# Swapping side chains on a minibinder for a GIY-YIG protein

The target is a GIY-YIG domain-containing protein from Flavobacterium.

Target sequence: MKFYYVYILRCFDGTFYTGITNNVEARLNQHNAGLNPESYTYTRRPVNLEYIQEFTDPAQAIAFEKKFKKWSKAKKEALIKNDFDAIQALAECRNASHSKYKP

Starting binder: DILDYAVNYLKKNGIYKADVMIEFLELMLDDLKDTGDRSPEALAEIDELKDAIRVVKRLRDAAQ

The predicted pose of the binder on its target:
């Protein structure tokens, strides 16, 4: 069984970057290394790993990544704090089940 | 191996899921390319993702 991760970096300016990978530690180090001046993260280093969610189903990983990118800053912060009650309070009633990861 | 993962996913879930797998692989490829890492290891990983995408596309097209 193979696992893939959606990971969330907090940038120095307080914004977020989202990616999908099988090796989050490598991606974190690569983003901080400043190897692509055209990247979103380049001018916003250092970046810190704030959240990881593991997936075995590609469809669920895609759906999560797209949803997170559309969330307000407040909802993103609530997810990172692992606060499901805050997420529901910021959105209309939805049945949202989120896997949490603590570094 | 990413190609093995992709092929096994389609075997278990059906070829009509090929576009989902392609999008998934493209998101992984885009993330790695965003790093700008051009080490031999990163380039090999990029090539593996590109090859997996090509194979899944060929499987999809053969099933039409």
């Amino acid at each position: 069984m193979k696992f893939y991760y959606v990971y969330i970096l907090r940038c120095f300016d307080g914004t977020f970057y989202t990616g999908i990978t099988n090796n989050v530690e490598a991606r974190l180090n690569q983003h901080n290394a400043g190897l692509n001046p055209e990247s979103y993260t380049y001018t916003r280093r250092p970046v810190n790993l704030e959240y990881i969610q593991e997936f075995t189903d590609p469809a669920q990983a895609i759906a999560f990544e797209k949803k997170f990118k559309k969330w307000s800053k407040a909802k993103k912060e609530a997810l990172i704090k692992n606060d499901f009650d805050a997420i529901q309070a910021l959105a209309e009633c939805r049945n949202a089940s989120h896997s949490k990861y603590k570094p | 191996d990413i190609l093995d993962y992709a092929v096994n996913y389609l075997k278990k879930n059906g070829i009509y899921k090929a576009d989902v797998m392609i999008e998934f692989l493209e998101l992984m490829l885009d993330d790695l390319k965003d790093t700008g890492d051009r080490s031999p290891e990163a380039l090999a990983e990029i090539d593996e993702l590109k090859d997996a995408i090509r194979v899944v596309k060929r499987l999809r097209d053969a099933a039409q």

All structures and outcomes here are computed predictions, untested by experiment.

## Y5F and L27K

Put simply, Y5F with L27K is predicted to bind more tightly than the starting design. On the binder's first helix, Phe5 still touches target Lys2, Tyr4 and Pro58, but lacks tyrosine's hydrogen bond to the Thr56 backbone. On the second helix, Lys27 keeps leucine's contacts with target Ile20 and Ile62 and adds a salt bridge to Glu65, despite the nearby positive Lys69. That bridge may explain the gain, though neither swap is tried alone. This variant becomes the incumbent, the design to beat.

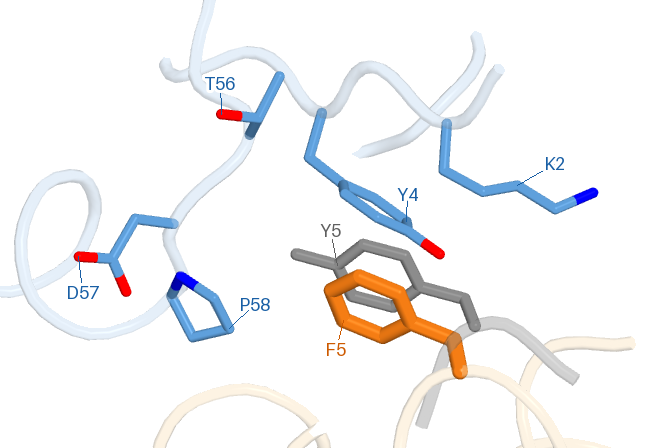
Y5F near target Lys2, Tyr4, Thr56 and Pro58, with the old side chain gray, the new one orange and target residues blue. Throughout, dashed lines are the polar contacts of just the one model drawn; the text goes by what most predictions agree on, which may be fewer bonds.

## F24M, M28Y and K33L

For F24M, M28Y and K33L, computed binding is weaker than the incumbent's. Binder Met24 loses the ring that lay against target Tyr4, Ile20, Pro58 and Ile62, though it still reaches them. Tyr28 trades contact with target Ile20 for a hydrogen bond to Asn22, and position 33 stays peripheral. A poorer fit to this hydrophobic patch is a possible cause.

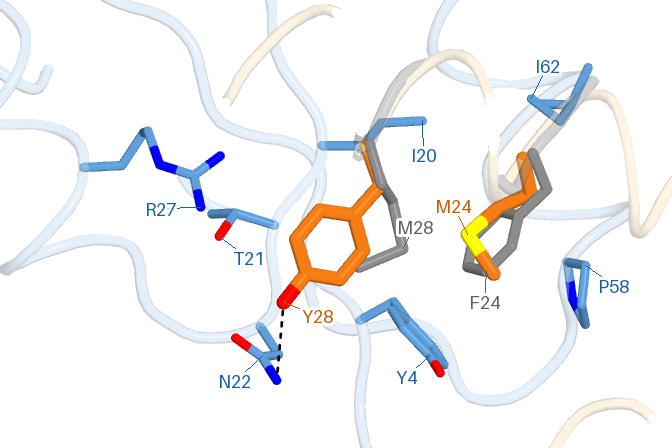
F24M and M28Y beside target Tyr4, Ile20, Asn22, Pro58 and Ile62.

## V20I, K27R and L32I

With V20I, K27R and L32I, predicted binding is about equal to the incumbent's. Binder Ile20 adds contact with target Pro58, and Ile32 still meets target Arg27. The binder's new arginine keeps the Glu65 bridge but sits near both Lys66 and Lys69, where repulsion may offset any benefit. The incumbent stays.

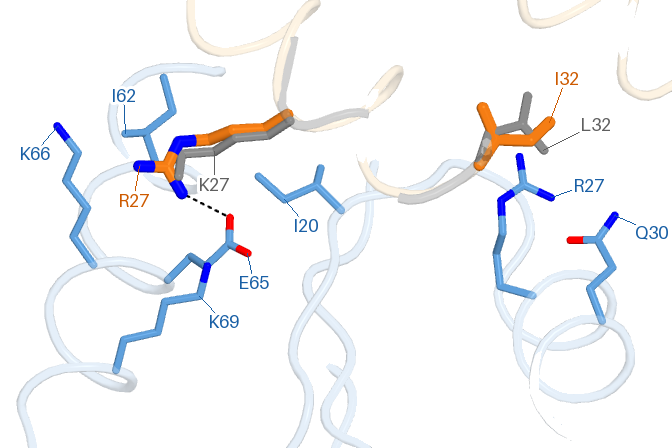
K27R and L32I near target Arg27, Glu65, Lys66 and Lys69.

## V20M, D31I and G36F

Combining V20M, D31I and G36F brings a large loss in predicted affinity. The model finds no reliable placement for the binder, so new contacts are unknown. Binder Asp31 hydrogen-bonds to target Tyr7 and Tyr17, which isoleucine's side chain cannot do. Bulk in place of Val20, beside target Ala59, or of the loop's Gly36 could also contribute.

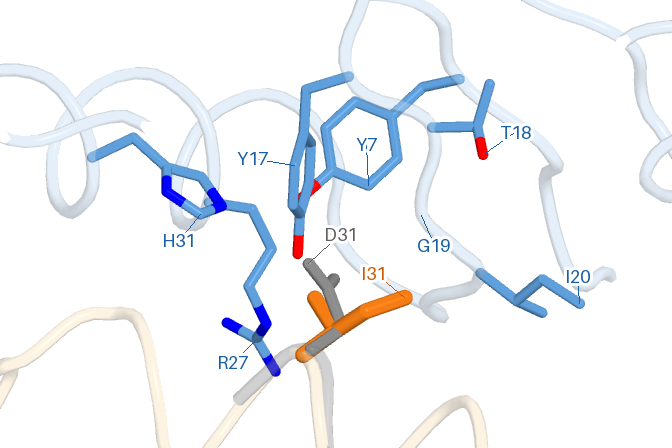
D31I, laid onto the earlier design's pose, near target Tyr7, Tyr17, Arg27 and His31.

## K11R and D37S

The K11R and D37S variant seems, as modelled, to bind much like the incumbent. Binder position 11 has no lasting target contact either way. In the loop, Ser37 still touches target Gln30 but gives up aspartate's hydrogen bond to it and the contact with Leu35. These appear dispensable here, but neither swap is kept.

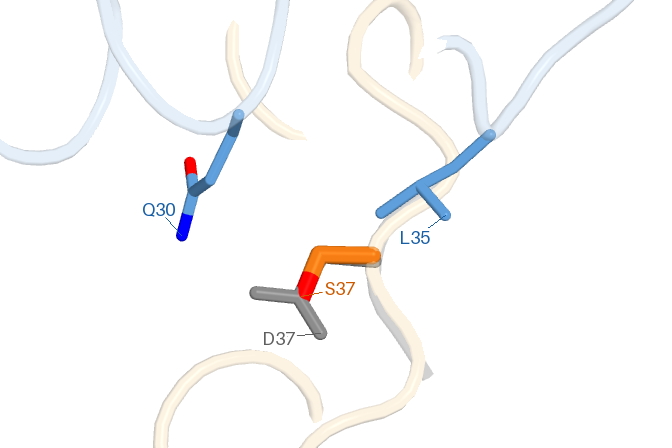
D37S beside target Gln30 and Leu35.

## V20T and L32V

V20T with L32V leaves the binder sticking about as before, by prediction. Binder Thr20, similar in shape to valine, still rests on target Ala59, and the shorter Val32 still reaches target Arg27. Preserved contacts probably explain the tie, and the incumbent stands.

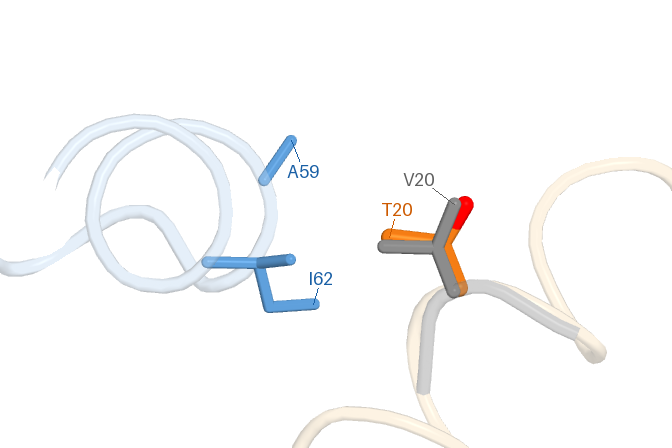
V20T near target Ala59 and Ile62.

## G36D and E45D

Computed binding weakens with G36D and E45D. Binder Asp36 gains contact with target Leu35 and Asn36, but on the third helix, Asp45 loses glutamate's salt bridge to target Arg27, probably because it is one carbon shorter. Binder Asp34 also loses its hydrogen bond to target Tyr17. Replacing the flexible glycine may strain the loop too.

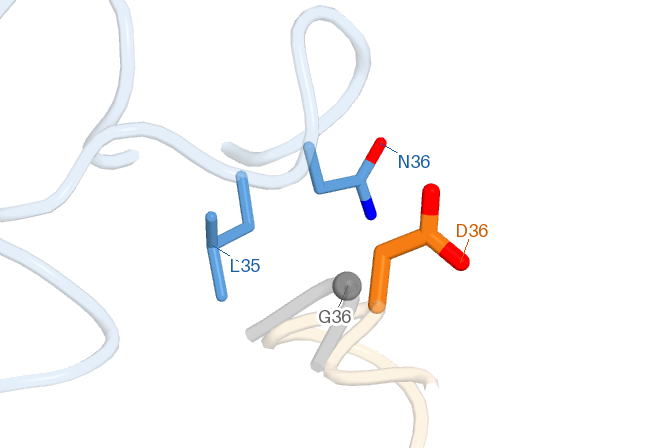
G36D beside target Leu35 and Asn36.

## I2S and T35V

I2S with T35V likely matches the incumbent in predicted binding, so nothing is carried forward. Binder Ser2 lets go of target Tyr4, while Val35 fills threonine's place against Gln30 and His31, suggesting that the hydroxyl is optional. The Asp34 bond to target Tyr17 disappears again, so that loss need not mean a worse outcome.

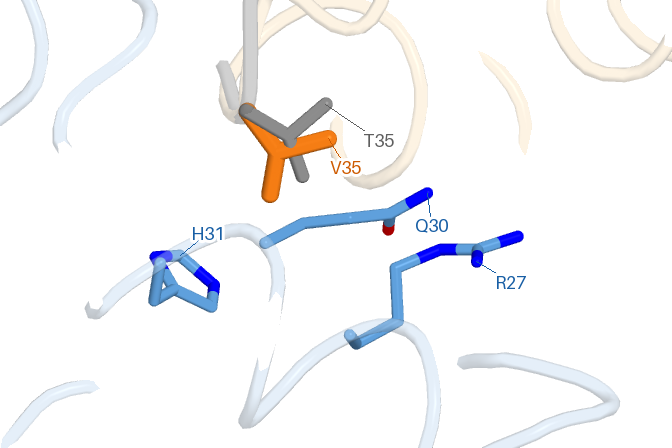
T35V near target Arg27, Gln30 and His31.

## D1N, E26Q and A44K

The D1N, E26Q and A44K variant gains predicted affinity and becomes the incumbent. The contacts do not explain why: binder position 1 only grazes target Lys2, and positions 26 and 44 have no persistent partner before or after. All three swaps make the binder's net charge more positive, but whether that matters is unresolved.

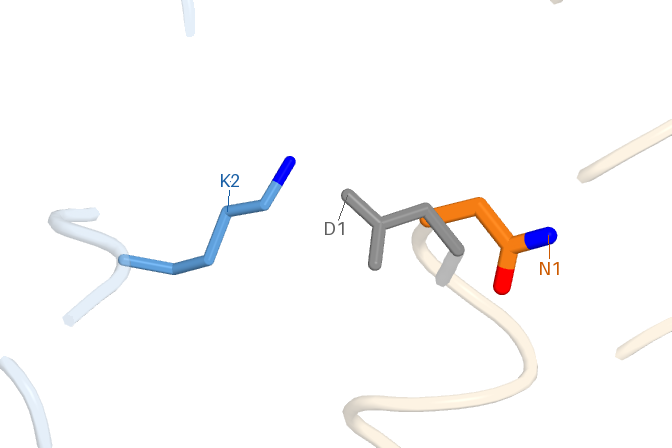
D1N near target Lys2.

## L32V and D37S

Modelled together, L32V and D37S seemingly make a weaker binder than the new incumbent. Binder Val32 settles against target Arg27, which leucine now only brushes, while Ser37 again drops the Gln30 hydrogen bond and Leu35 contact. Each swap appeared in an earlier tie, so the pairing or the changed background may be responsible.

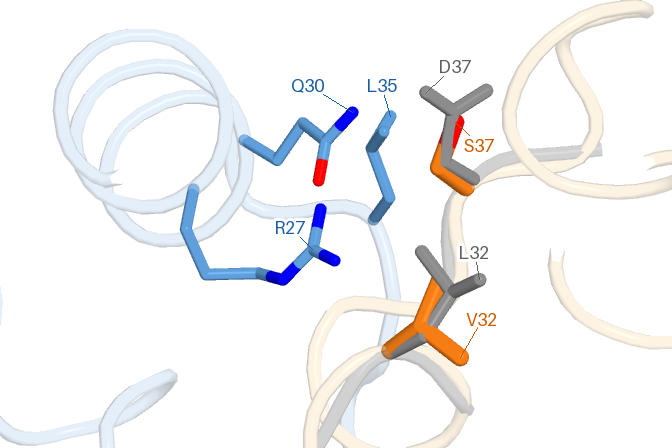
L32V and D37S near target Arg27, Gln30 and Leu35.

## D31E and K33P

D31E with K33P is predicted to make the binder stick far less tightly. Binder Glu31 keeps the hydrogen bonds to target Tyr7 and Tyr17 but loses the salt bridge that aspartate makes with Arg27 in this incumbent. Pro33 touches target Gln30 and Asn36, while its neighbour Asp34 loses hydrogen bonds to Tyr17 and Asn36. Proline may distort the helix, and the longer acid may fit poorly.

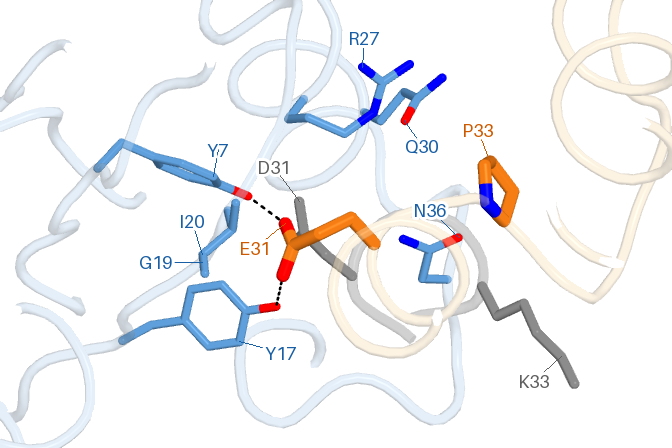
D31E and K33P near target Tyr7, Tyr17, Arg27, Gln30 and Asn36.

## M28G and G36V

For M28G and G36V, computed binding is much weaker, and no dependable pose emerges. Glycine removes the binder side chain that covered target Tyr4, Ile20 and Thr21, and tends to destabilize helices. Branched valine may also be awkward in the loop, so either swap could be responsible.

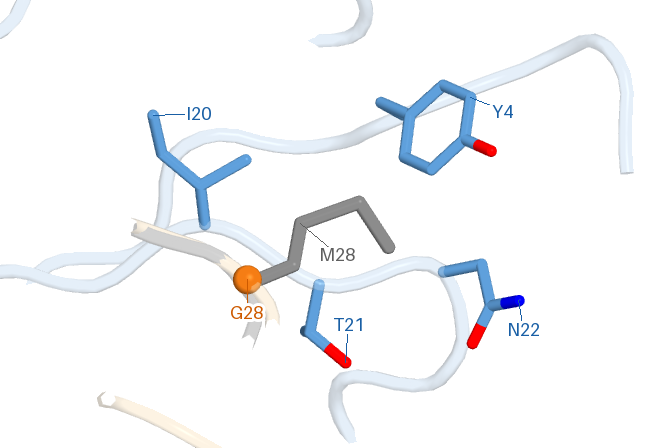
M28G near target Tyr4, Ile20 and Thr21.

## D37S and E41A

With D37S and E41A, predicted binding is roughly level with the incumbent's, which stays. Binder Ser37 again retains only its contact with target Gln30, and position 41 remains off the interface. The backbone of binder Lys33 gains a hydrogen bond to target Asn36, perhaps compensating.

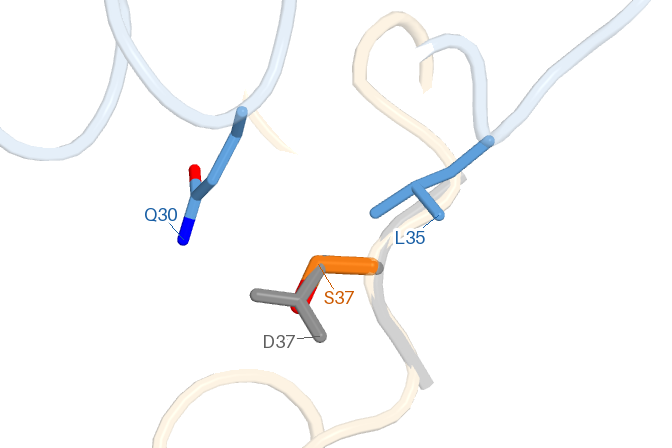
D37S near target Gln30 and Leu35.

## F5Y, D31P and L32A

Predicted affinity falls steeply with F5Y, D31P and L32A. Binder Tyr5 restores the bond to target Thr56, and Ala32, like leucine, only skims target Arg27. Pro31, however, forfeits both hydrogen bonds to the target tyrosines and the Arg27 bridge, and may kink the helix, making it the likeliest cause.

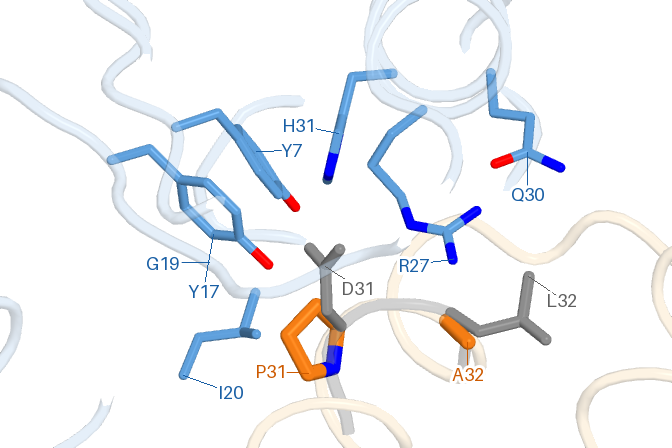
D31P and L32A near target Tyr7, Tyr17, Arg27 and Gln30.

## F5I and E23I

The F5I and E23I variant appears weaker in the modelled complex. Binder Ile5 touches target Tyr4 but no longer reaches Pro58 as the ring did. Ile23 keeps contact with target Ile62 but cannot replace glutamate's salt bridge to Lys66. Either loss could account for the decline.

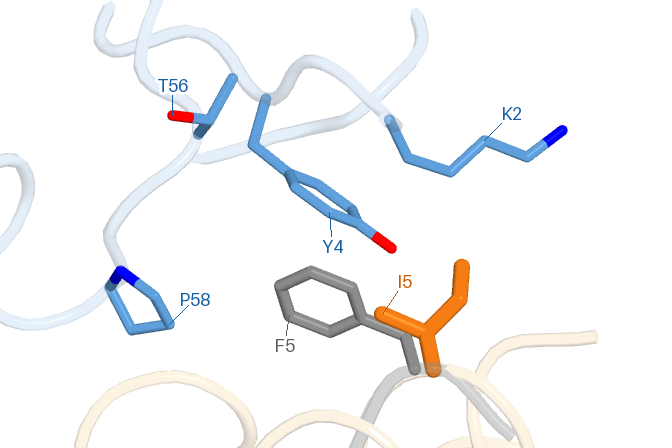
F5I near target Tyr4 and Pro58.

## M21A, F24L and M28A

Put simply, M21A, F24L and M28A together loosen predicted binding greatly. Binder Ala21 leaves target Pro58, and Ala28 keeps Tyr4 but misses Ile20 and Thr21. Leu24 has phenylalanine's partners with less bulk, and binder Ile2 also slips off Tyr4. Shrinking three side chains probably leaves the hydrophobic patch underfilled.

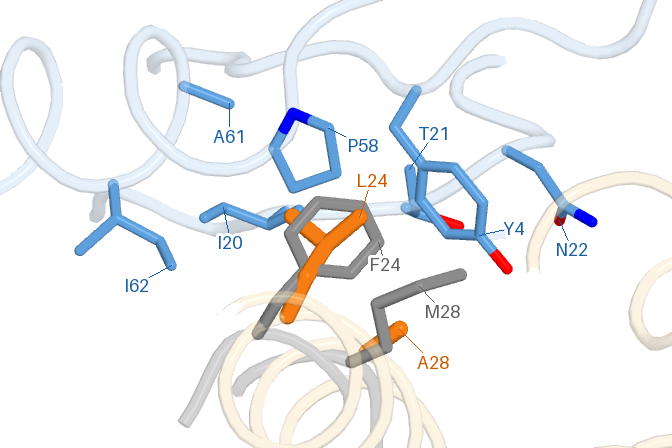
F24L and M28A near target Tyr4, Ile20, Thr21, Pro58 and Ile62.

## G36N and D37W

G36N with D37W yields weaker computed binding. Binder Asn36 takes over contact with target Gln30 and Leu35, while Trp37 loses aspartate's Gln30 bond and hardly reaches the target. Binder Thr35 picks up a hydrogen bond to Gln30, but Asp34 loses its backbone bond to target Asn36. The loop seems to rearrange unfavorably.

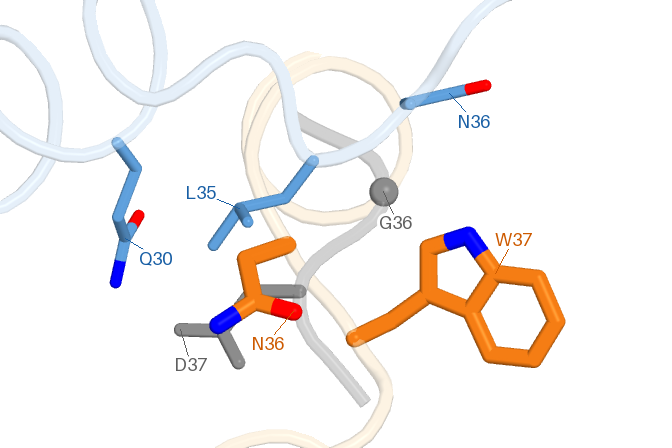
G36N and D37W near target Gln30, Leu35 and Asn36.

## What this target wants from a binder

The best design carries D1N, Y5F, E26Q, L27K and A44K, and is predicted to bind better than the start, with a confidently modelled interface.

Final binder: NILDFAVNYLKKNGIYKADVMIEFLQKMLDDLKDTGDRSPEALKEIDELKDAIRVVKRLRDAAQ

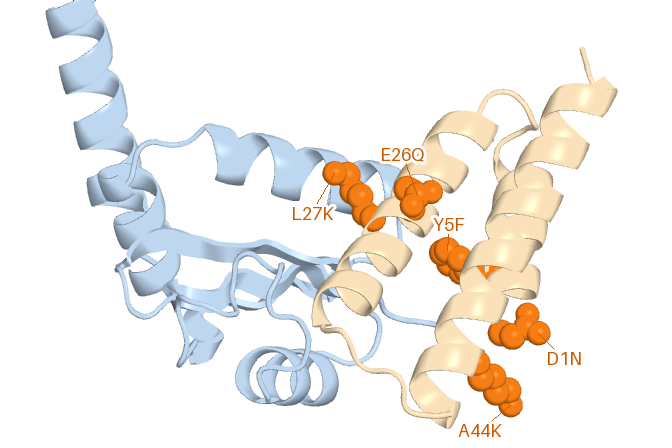
The final complex, with the target pale blue, the binder pale orange and side chains that differ from the start as orange spheres.

Because swaps come in groups, each preference is an inference. The predictions favor large hydrophobic side chains at binder positions 5, 21, 24 and 28, with rings at 5 and 24, covering the patch around target Tyr4, Ile20, Pro58 and Ile62.

They also favor Asp31 facing target Tyr7, Tyr17 and Arg27: every variant replacing it is predicted to bind far worse. Further salt bridges flank these contacts, from binder Glu23 to target Lys66, Lys27 to Glu65, and Glu45 to Arg27. Binder positions 20, 32 and 35 often accept similar side chains.

The predictions argue against proline in the second helix, shrinking the central hydrophobic residues, shortening Glu45, and replacing Gly36, which is changed only in variants that fare worse.